# Side-chain edits in an antibody against a PE domain-containing protein

The antibody Fv covered a helical surface of a PE domain-containing protein from Amycolatopsis, where small nonpolar side chains lay among glutamates and arginines. None of these antibodies was made or assayed, so all structures and outcomes are computed.

Target sequence: MATGGADPAGSGFAMDAAGLTAVIRLWEDQLAQVVADGREIEEILAVFRAPGTDPASVEYAAAGADSLRTLREQNESMRRYVQDYLGRLRTARDRTVEADRANADLGRLR

Starting antibody: VH: EVQLLESGGGLVQPGGSLRLSCAASGLTFSIRLSTWVRQAPGKGLEWVSGILVRLSITYYADSVKGRFTISRDNSKNTLYLQMNSLRAEDTAVYYCAKEDKRDFTLDYWGQGTLVTVSS VL: DIQMTQSPSSLSASVGDRVTITCRSSQGIYSYLAWYQQKPEKAPQSLIYAASILASGVPSRFSGSGSGTDFTLTISNLQPEDFATYYCQQFKVPTRTFGGGTKVEIK

Computed backbone of the complex, before any changes:
């Protein structure tokens, strides 16, 4: 139980650098999936066409395209959220690493 | 490990034709897009053509549309680029590169084959 | 096609330096951007995908940022093996255009 980790109530639910690295990897996997989903939406939009030329087919395709564009926007919002959250996690990990180094250096000073 | 090996490059006169091949070995289940990328001597990378593996939809850079045809033979696990009406500006090293389903990046590259178009 | 513009076209740096390379797209591409490293007479290798996710095995001194039209690759604590040419590539549309490249040379 190092001095930096001596508060189990605070440290037991706060993550050390290794724990933050593991969480970062999990969220990187989520970001990867969100990006993959966004690319699938773009590929569908690139080939989406009306099944016929009658007014009902054209109107149905337009509604479908609008739904896909809405899904694209929702996907981009999720990607932005996850990427921003990853940024905060990486900052927290970097601060934890620097704090651990500073404490180790102080422990060697007598 | 996925390995890609290009072949079919060489010297050809303007207006000529060549067919490039890219043989793939290893586990290729995860490939989404197979592409050709070229690099003229001393220049940057240029995306040339791609084929979506599952849907067999083909795409071309404007600079090669109507002259180049991408195709593949699943039984031989081979990607092709048929290049017709070749021009001096088509001179380049041609890379076969393949995109993984998960990250949409070109994770697998061959070593390239040189095409020289010169009179 | 979406045009990708990299800057600078070349730069000189020393081991230990921090270098920054920029990439700009002619239209919005969200975060559908990849970075590649190419050493002389070798095929390119993936560095970064989705603007900010390190490819497997890439050292943490590499980082990427940006979305929309403006993107940045940063190499902190430059190492001898990092002297190479770097390319961005958009994957928003099927015609996966590359940037013009940035050559990083030893000072």
């Amino acid at each position: 139980m190092a001095t930096g980790g001596a508060d189990p109530a605070g440290s037991g639910f706060a993550m050390d650098a290794a724990g933050l690295t593991a969480v970062i990897r999990l969220w990187e996997d989520q970001l990867a999936q969100v990006v993959a989903d966004g690319r699938e939406i773009e590929e569908i939009l690139a080939v989406f066409r009306a099944p016929g030329t009658d007014p009902a087919s054209v109107e149905y395709a337009a509604a479908g395209a609008d739904s896909l564009r809405t899904l694209r926007e929702q996907n981009e919002s999720m990607r932005r959220y996850v990427q921003d959250y990853l940024g905060r996690l990486r900052t927290a990990r970097d601060r934890t690493v620097e704090a651990d180094r500073a404490n180790a250096d102080l422990g060697r000073l007598r | 490990e996925v390995q890609l090996l290009e072949s079919g490059g060489g010297l050809v006169q303007p207006g000529g034709s060549l067919r490039l091949s890219c043989a793939a070995s290893g586990l290729t289940f995860s490939i989404r897009l197979s592409t050709w990328v070229r690099q003229a001597p001393g220049k940057g990378l240029e995306w040339v053509s791609g084929i979506l593996v599952r849907l067999s939809i083909t795409y071309y850079a404007d600079s090669v549309k109507g002259r180049f045809t991408i195709s593949r033979d699943n039984s031989k696990n081979t990607l092709y680029l048929q290049m017709n009406s070749l021009r001096a500006e088509d001179t380049a090293v041609y890379y076969c590169a393949k995109e993984d389903k998960r990250d949409f990046t070109l994770d697998y590259w061959g070593q390239g084959t040189l095409v020289t178009v010169s009179s | 096609d979406i045009q990708m513009t990299q800057s600078p076209s070349s730069l000189s740096a020393s081991v230990g330096d921090r270098v920054t390379i920029t990439c700009r797209s002619s239209q919005g591409i969200y975060s559908y951007l990849a970075w590649y490293q190419q050493k002389p007479e070798k095929a390119p290798q993936s560095l970064i995908y989705a603007a900010s996710i390190l490819a497997s095995g890439v050292p943490s001194r590499f980082s990427g940022s940006g979305s929309g039209t403006d993107f940045t690759l940063t190499i902190s604590n430059l190492q001898p093996e990092d002297f190479a040419t770097y390319y961005c590539q958009q994957f928003k549309v099927p015609t996966r255009t590359f940037g013009g490249g940035t050559k990083v040379e030893i000072k």

Residues are numbered sequentially along each chain, and antibody positions are labelled heavy or light. Each mutant was built on, and compared with, the best design so far.

## Heavy S34L and L52N

Heavy S34 in CDR-H1 had no stable target contact, and heavy L52 in CDR-H2 only grazed target E43. With both replaced, predicted binding was much stronger, and the pair was carried forward. Neither new residue added a direct contact, but heavy R54 gained a salt bridge with target E40, and the light S52 backbone bonded to target R90. The benefit may have been indirect and cannot be assigned to either edit alone.

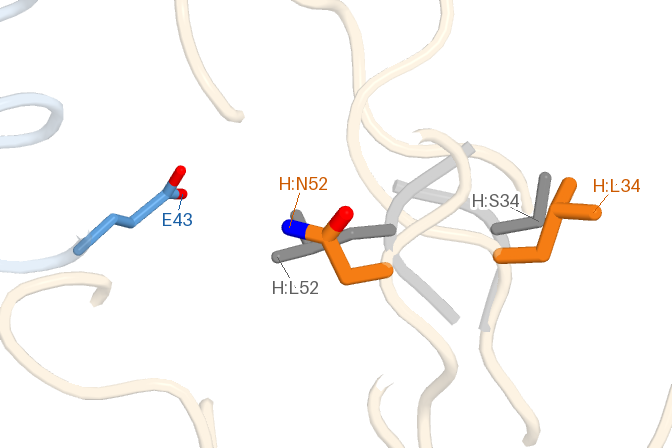
Heavy S34L and L52N with target E43; in close-ups, old side chains are gray, new ones orange and target residues blue. Dashes in these pictures mark polar contacts in a single prediction; the text goes by what most predictions agree on, which may be fewer bonds.

## Light F91I

Light F91 in CDR-L3 rested against target V35 and R39 and hydrogen-bonded to R39 through its backbone. Isoleucine was predicted to be strongly deleterious. The backbone bond survived, but both packing contacts disappeared, suggesting that a shorter, branched side chain could not replace the ring.

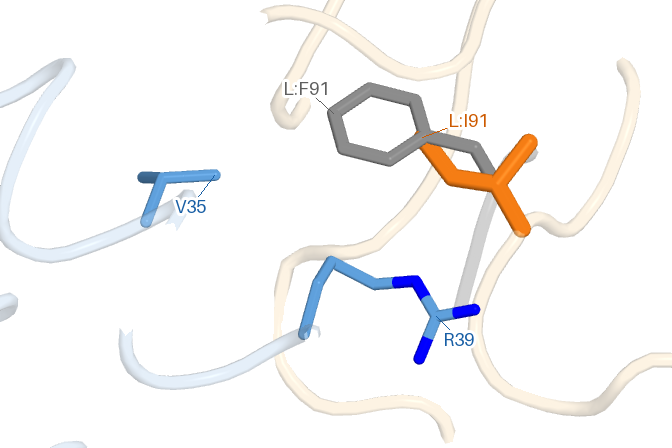
Light F91I with target V35 and R39.

## Light F91Y

Tyrosine added a hydroxyl to the same ring beside target V35 and R39. This mutant underperformed in silico, though less severely than isoleucine. It retained the contacts with R39 but lost V35, perhaps because the hydroxyl was poorly accommodated in that nonpolar spot.

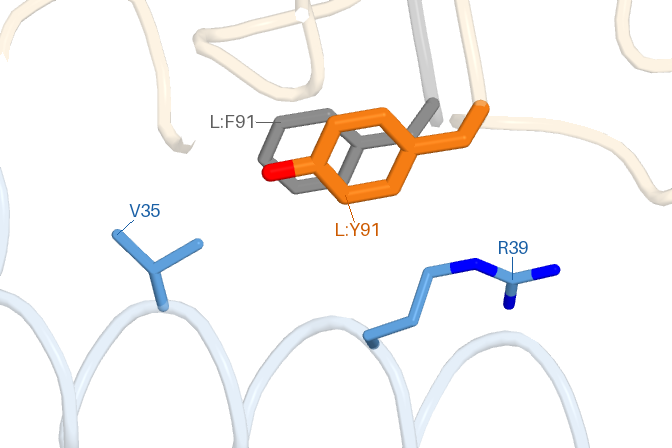
Light F91Y with target V35 and R39.

## Light S31K

Light S31 in CDR-L1 hydrogen-bonded to target R79 and Q83 and lay against R79. Lysine was predicted to diminish binding sharply. The antibody could not be placed reliably on the target; a long, positive side chain probably crowded and repelled R79.

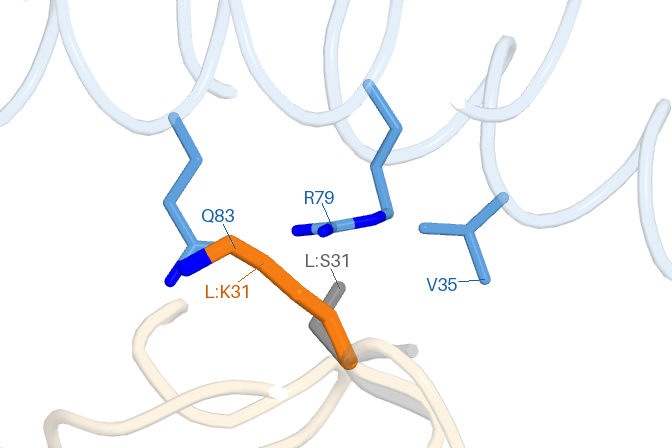
Light S31K, overlaid on the earlier design's pose, with target V35, R79 and Q83.

## Heavy F104T

Heavy F104 in CDR-H3 packed against target A36 and R39. The predicted effect of threonine was positive, and the edit was kept. T104 made only slight contact, while heavy R32 in CDR-H1 gained a hydrogen bond to the target A36 backbone and packing against R39 and E43, losing its E43 salt bridge. Removing the ring may have let R32 settle closer to the helix.

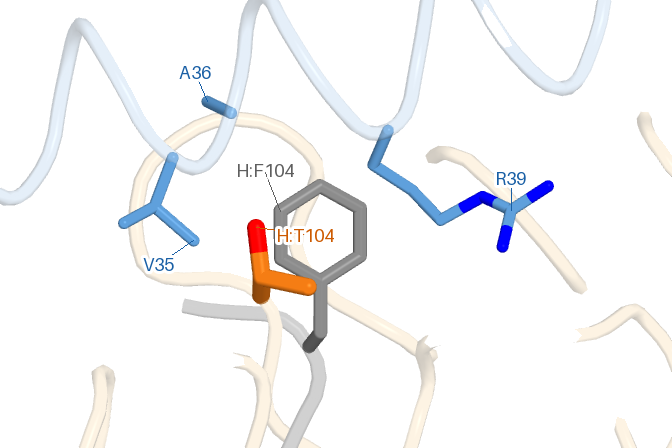
Heavy F104T with target V35, A36 and R39.

## Heavy R102Q

Heavy R102 in CDR-H3 brushed target A32, Q33 and A36. With glutamine, predicted binding was weaker, even though Q102 hydrogen-bonded to Q33. The contacts did not explain this, but arginine's charge may have suited the nearby acidic target D29.

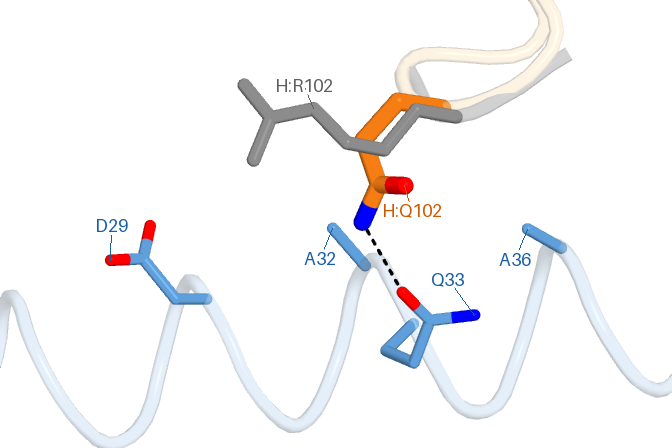
Heavy R102Q with target D29, A32, Q33 and A36.

## Light S52P

Light S52 in CDR-L2 hydrogen-bonded to target R90 through both backbone and side chain. Proline was predicted to be deleterious. It kept the backbone bond and packed against target L31 and Q83, but the hydroxyl's bond was gone, as was the bond from light S31 to Q83. The added packing apparently did not repay these polar losses.

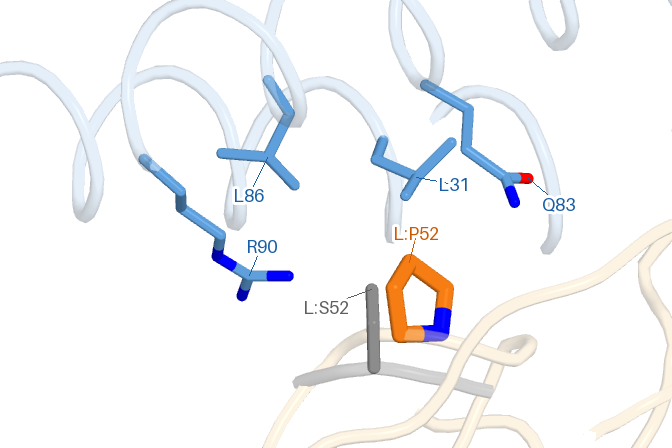
Light S52P with target L31, Q83, L86 and R90.

## Heavy Y59R and R102W

Heavy Y59 in CDR-H2 hydrogen-bonded to target E43, while heavy R102 lightly touched target A32, Q33 and A36. The double mutant underperformed badly in silico and yielded no dependable binding geometry. Either the loss of tyrosine or the bulky, uncharged tryptophan could have been responsible.

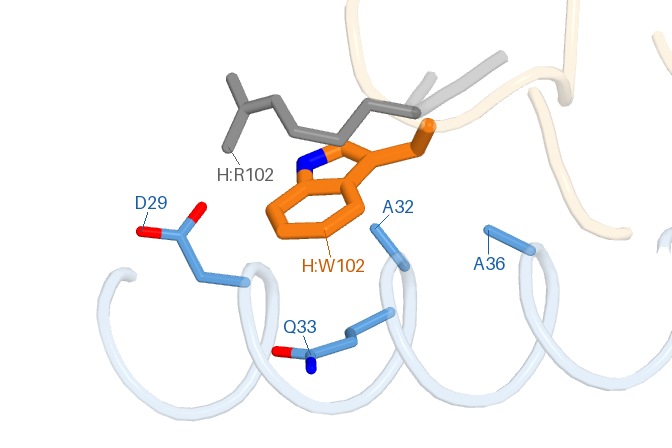
Heavy R102W with target D29, A32, Q33 and A36.

## Light S31V

Valine replaced the serine that bonded to target R79 and Q83. Predicted binding was much weaker. V31 still lay against R79 but formed neither hydrogen bond. Together with the lysine mutant, this suggested that the site needed a side chain both small and polar.

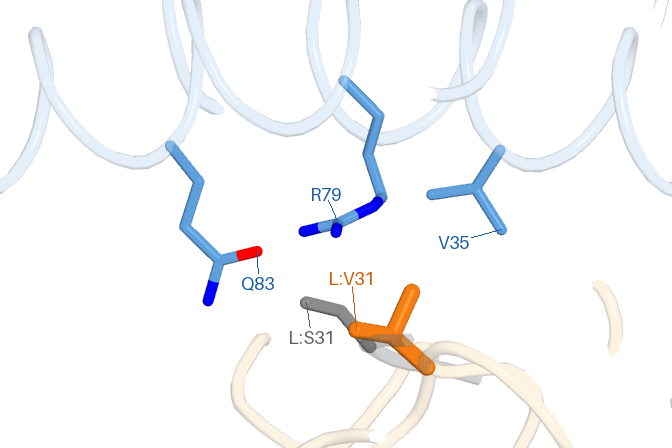
Light S31V with target V35, R79 and Q83.

## Light Y30I and F91W

Light Y30 in CDR-L1 lay against target E76 and R79, and light F91 at this stage retained only its backbone bond to target R39. The predicted effect of the pair was strongly negative, and the model of the complex was uncertain. Tryptophan may have been too large, or isoleucine a poor substitute for tyrosine's flat surface; their effects were not separated.

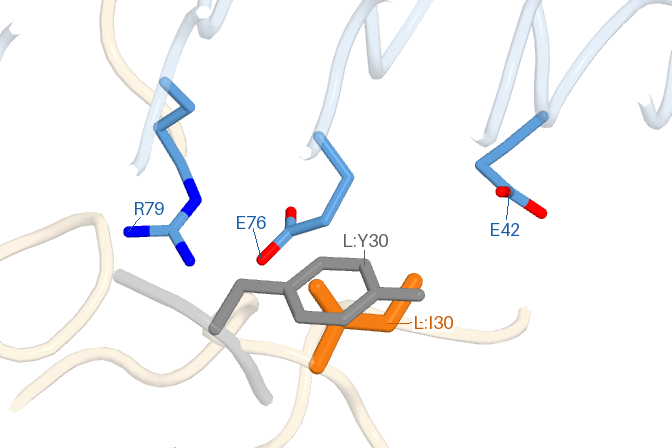
Light Y30I with target E42, E76 and R79.

## Heavy L55K

Heavy L55 in CDR-H2 packed against target E43. Lysine was predicted to diminish binding. Despite its complementary charge, K55 found no lasting partner, so the edit probably exchanged useful packing for a flexible side chain facing solvent.

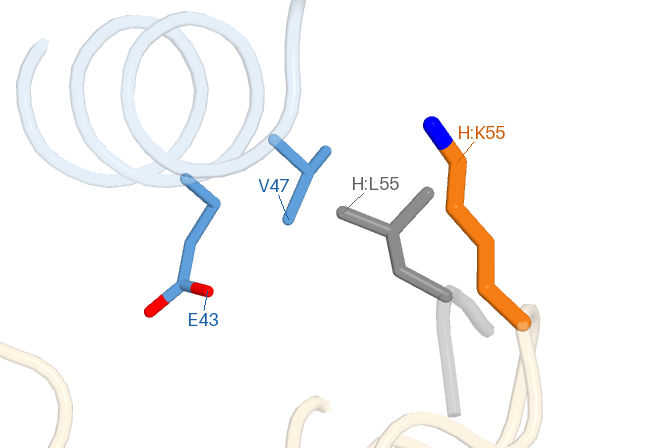
Heavy L55K with target E43 and V47.

## Heavy R54N

Heavy R54 in CDR-H2 formed a salt bridge with target E40. Asparagine was predicted to be neutral, and the best design so far kept its arginine. N54 had no persistent target contact, implying that the bridge contributed little, perhaps because heavy R32 also paired with E40.

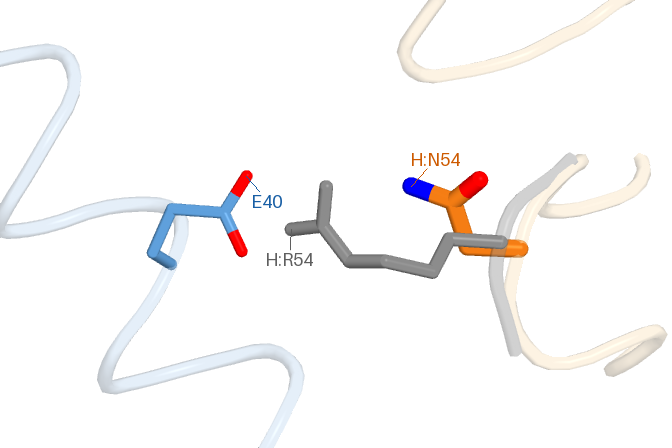
Heavy R54N with target E40.

## Heavy R102L

Leucine replaced the arginine that skimmed target A32, Q33 and A36. This mutant fell far behind in silico. L102 made only glancing contact with Q33 and A36, and heavy R32 lost its bond to the A36 backbone. Since glutamine had cost less, the position appeared to prefer polarity, and positive charge most of all.

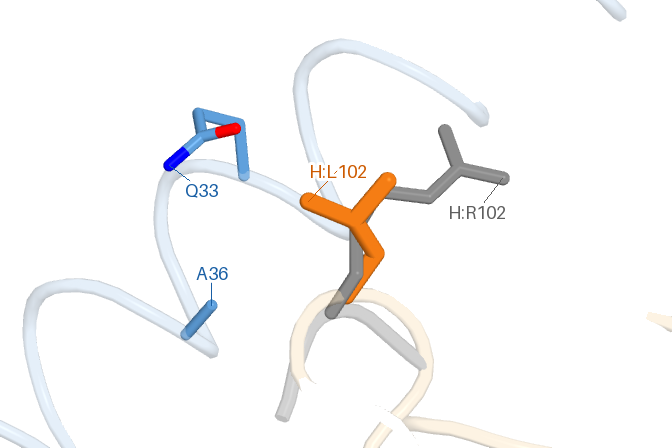
Heavy R102L with target Q33 and A36.

## Light K92Y

Light K92 in CDR-L3 hydrogen-bonded to target R39 through its backbone. Tyrosine was predicted to be highly deleterious, and no trustworthy arrangement of the complex emerged. A backbone bond alone could not explain this sensitivity; lysine's charge may have mattered beside target E42.

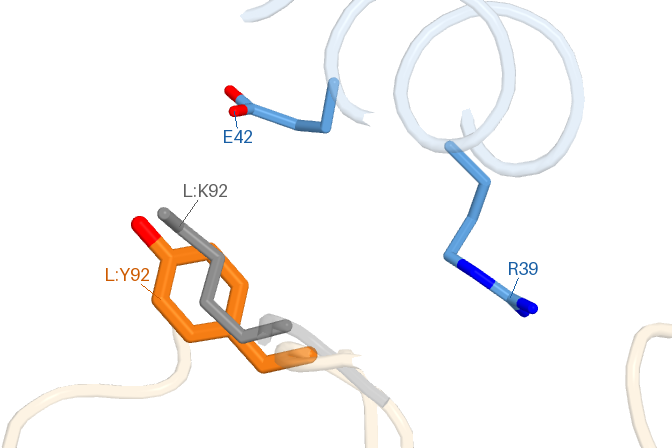
Light K92Y with target R39 and E42.

## Heavy Y59I and light S52A

These edits removed two hydroxyls: that of heavy Y59, bonded to target E43, and that of light S52, bonded to target R90. Predicted binding was weaker. I59 merely packed against E43, and A52 hardly reached R90, losing the backbone bond too. The missing hydrogen bonds were a plausible cause, although each edit's share was unknown.

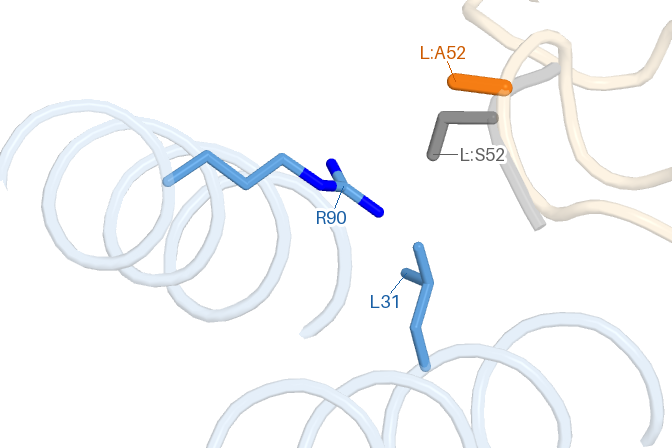
Light S52A with target L31 and R90.

## Light R96Y

Light R96 in CDR-L3 formed a salt bridge with target E43 but sat close to the like charge of target R39. Tyrosine was predicted to boost binding and was retained. Y96 hydrogen-bonded to R39 and packed against it, while light K92 lost its backbone bond to that residue. Replacing repulsion with favorable contact probably outweighed the lost interactions.

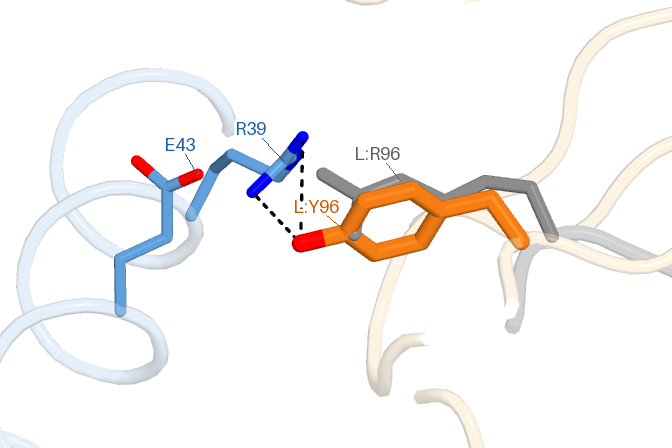
Light R96Y with target R39 and E43.

## The resulting antibody

The best design overall carried heavy S34L, L52N and F104T with light R96Y. Its predicted binding was much stronger than that of the starting antibody, and its interface was modelled with confidence.

Final antibody: VH: EVQLLESGGGLVQPGGSLRLSCAASGLTFSIRLLTWVRQAPGKGLEWVSGINVRLSITYYADSVKGRFTISRDNSKNTLYLQMNSLRAEDTAVYYCAKEDKRDTTLDYWGQGTLVTVSS VL: DIQMTQSPSSLSASVGDRVTITCRSSQGIYSYLAWYQQKPEKAPQSLIYAASILASGVPSRFSGSGSGTDFTLTISNLQPEDFATYYCQQFKVPTYTFGGGTKVEIK

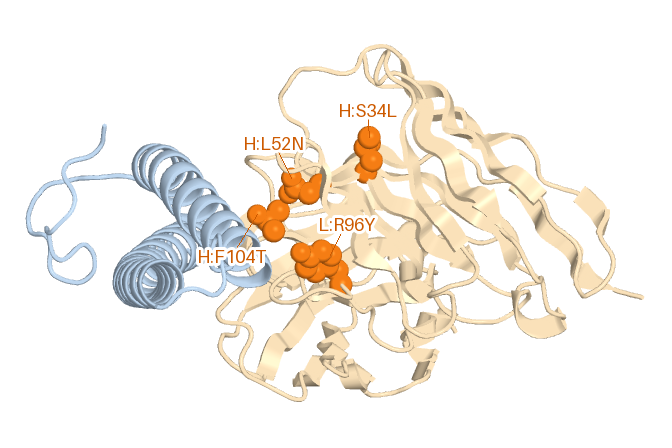
The final complex, with the target pale blue, the antibody pale orange and side chains differing from the start as orange spheres.

## What the target wants from a binder

In the final model, target R39 was central, packing against light F91, light Y96, heavy T104 and heavy R32 and forming a salt bridge with heavy E99. Around it, the predictions favored phenylalanine at light 91, tyrosine over arginine at light 96, and threonine over phenylalanine at heavy 104. Heavy R32 paired with target E40 and E43, while light Y32, A50 and I53 covered the nonpolar patch of target L31, A32 and V35; these antibody positions were not varied.

The predictions also favored serines at light 31 and 52 for hydrogen bonds to target R79, Q83 and R90, and leucine at heavy 55 against target E43. Positive side chains were preferred at heavy 102 and light 92, which in the final model bonded to target Q33 and E42, respectively, whereas the charge at heavy 54 appeared dispensable. The predictions argued against removing the serine hydroxyls, placing hydrophobic residues at heavy 102, or adding positive charge beside target arginines.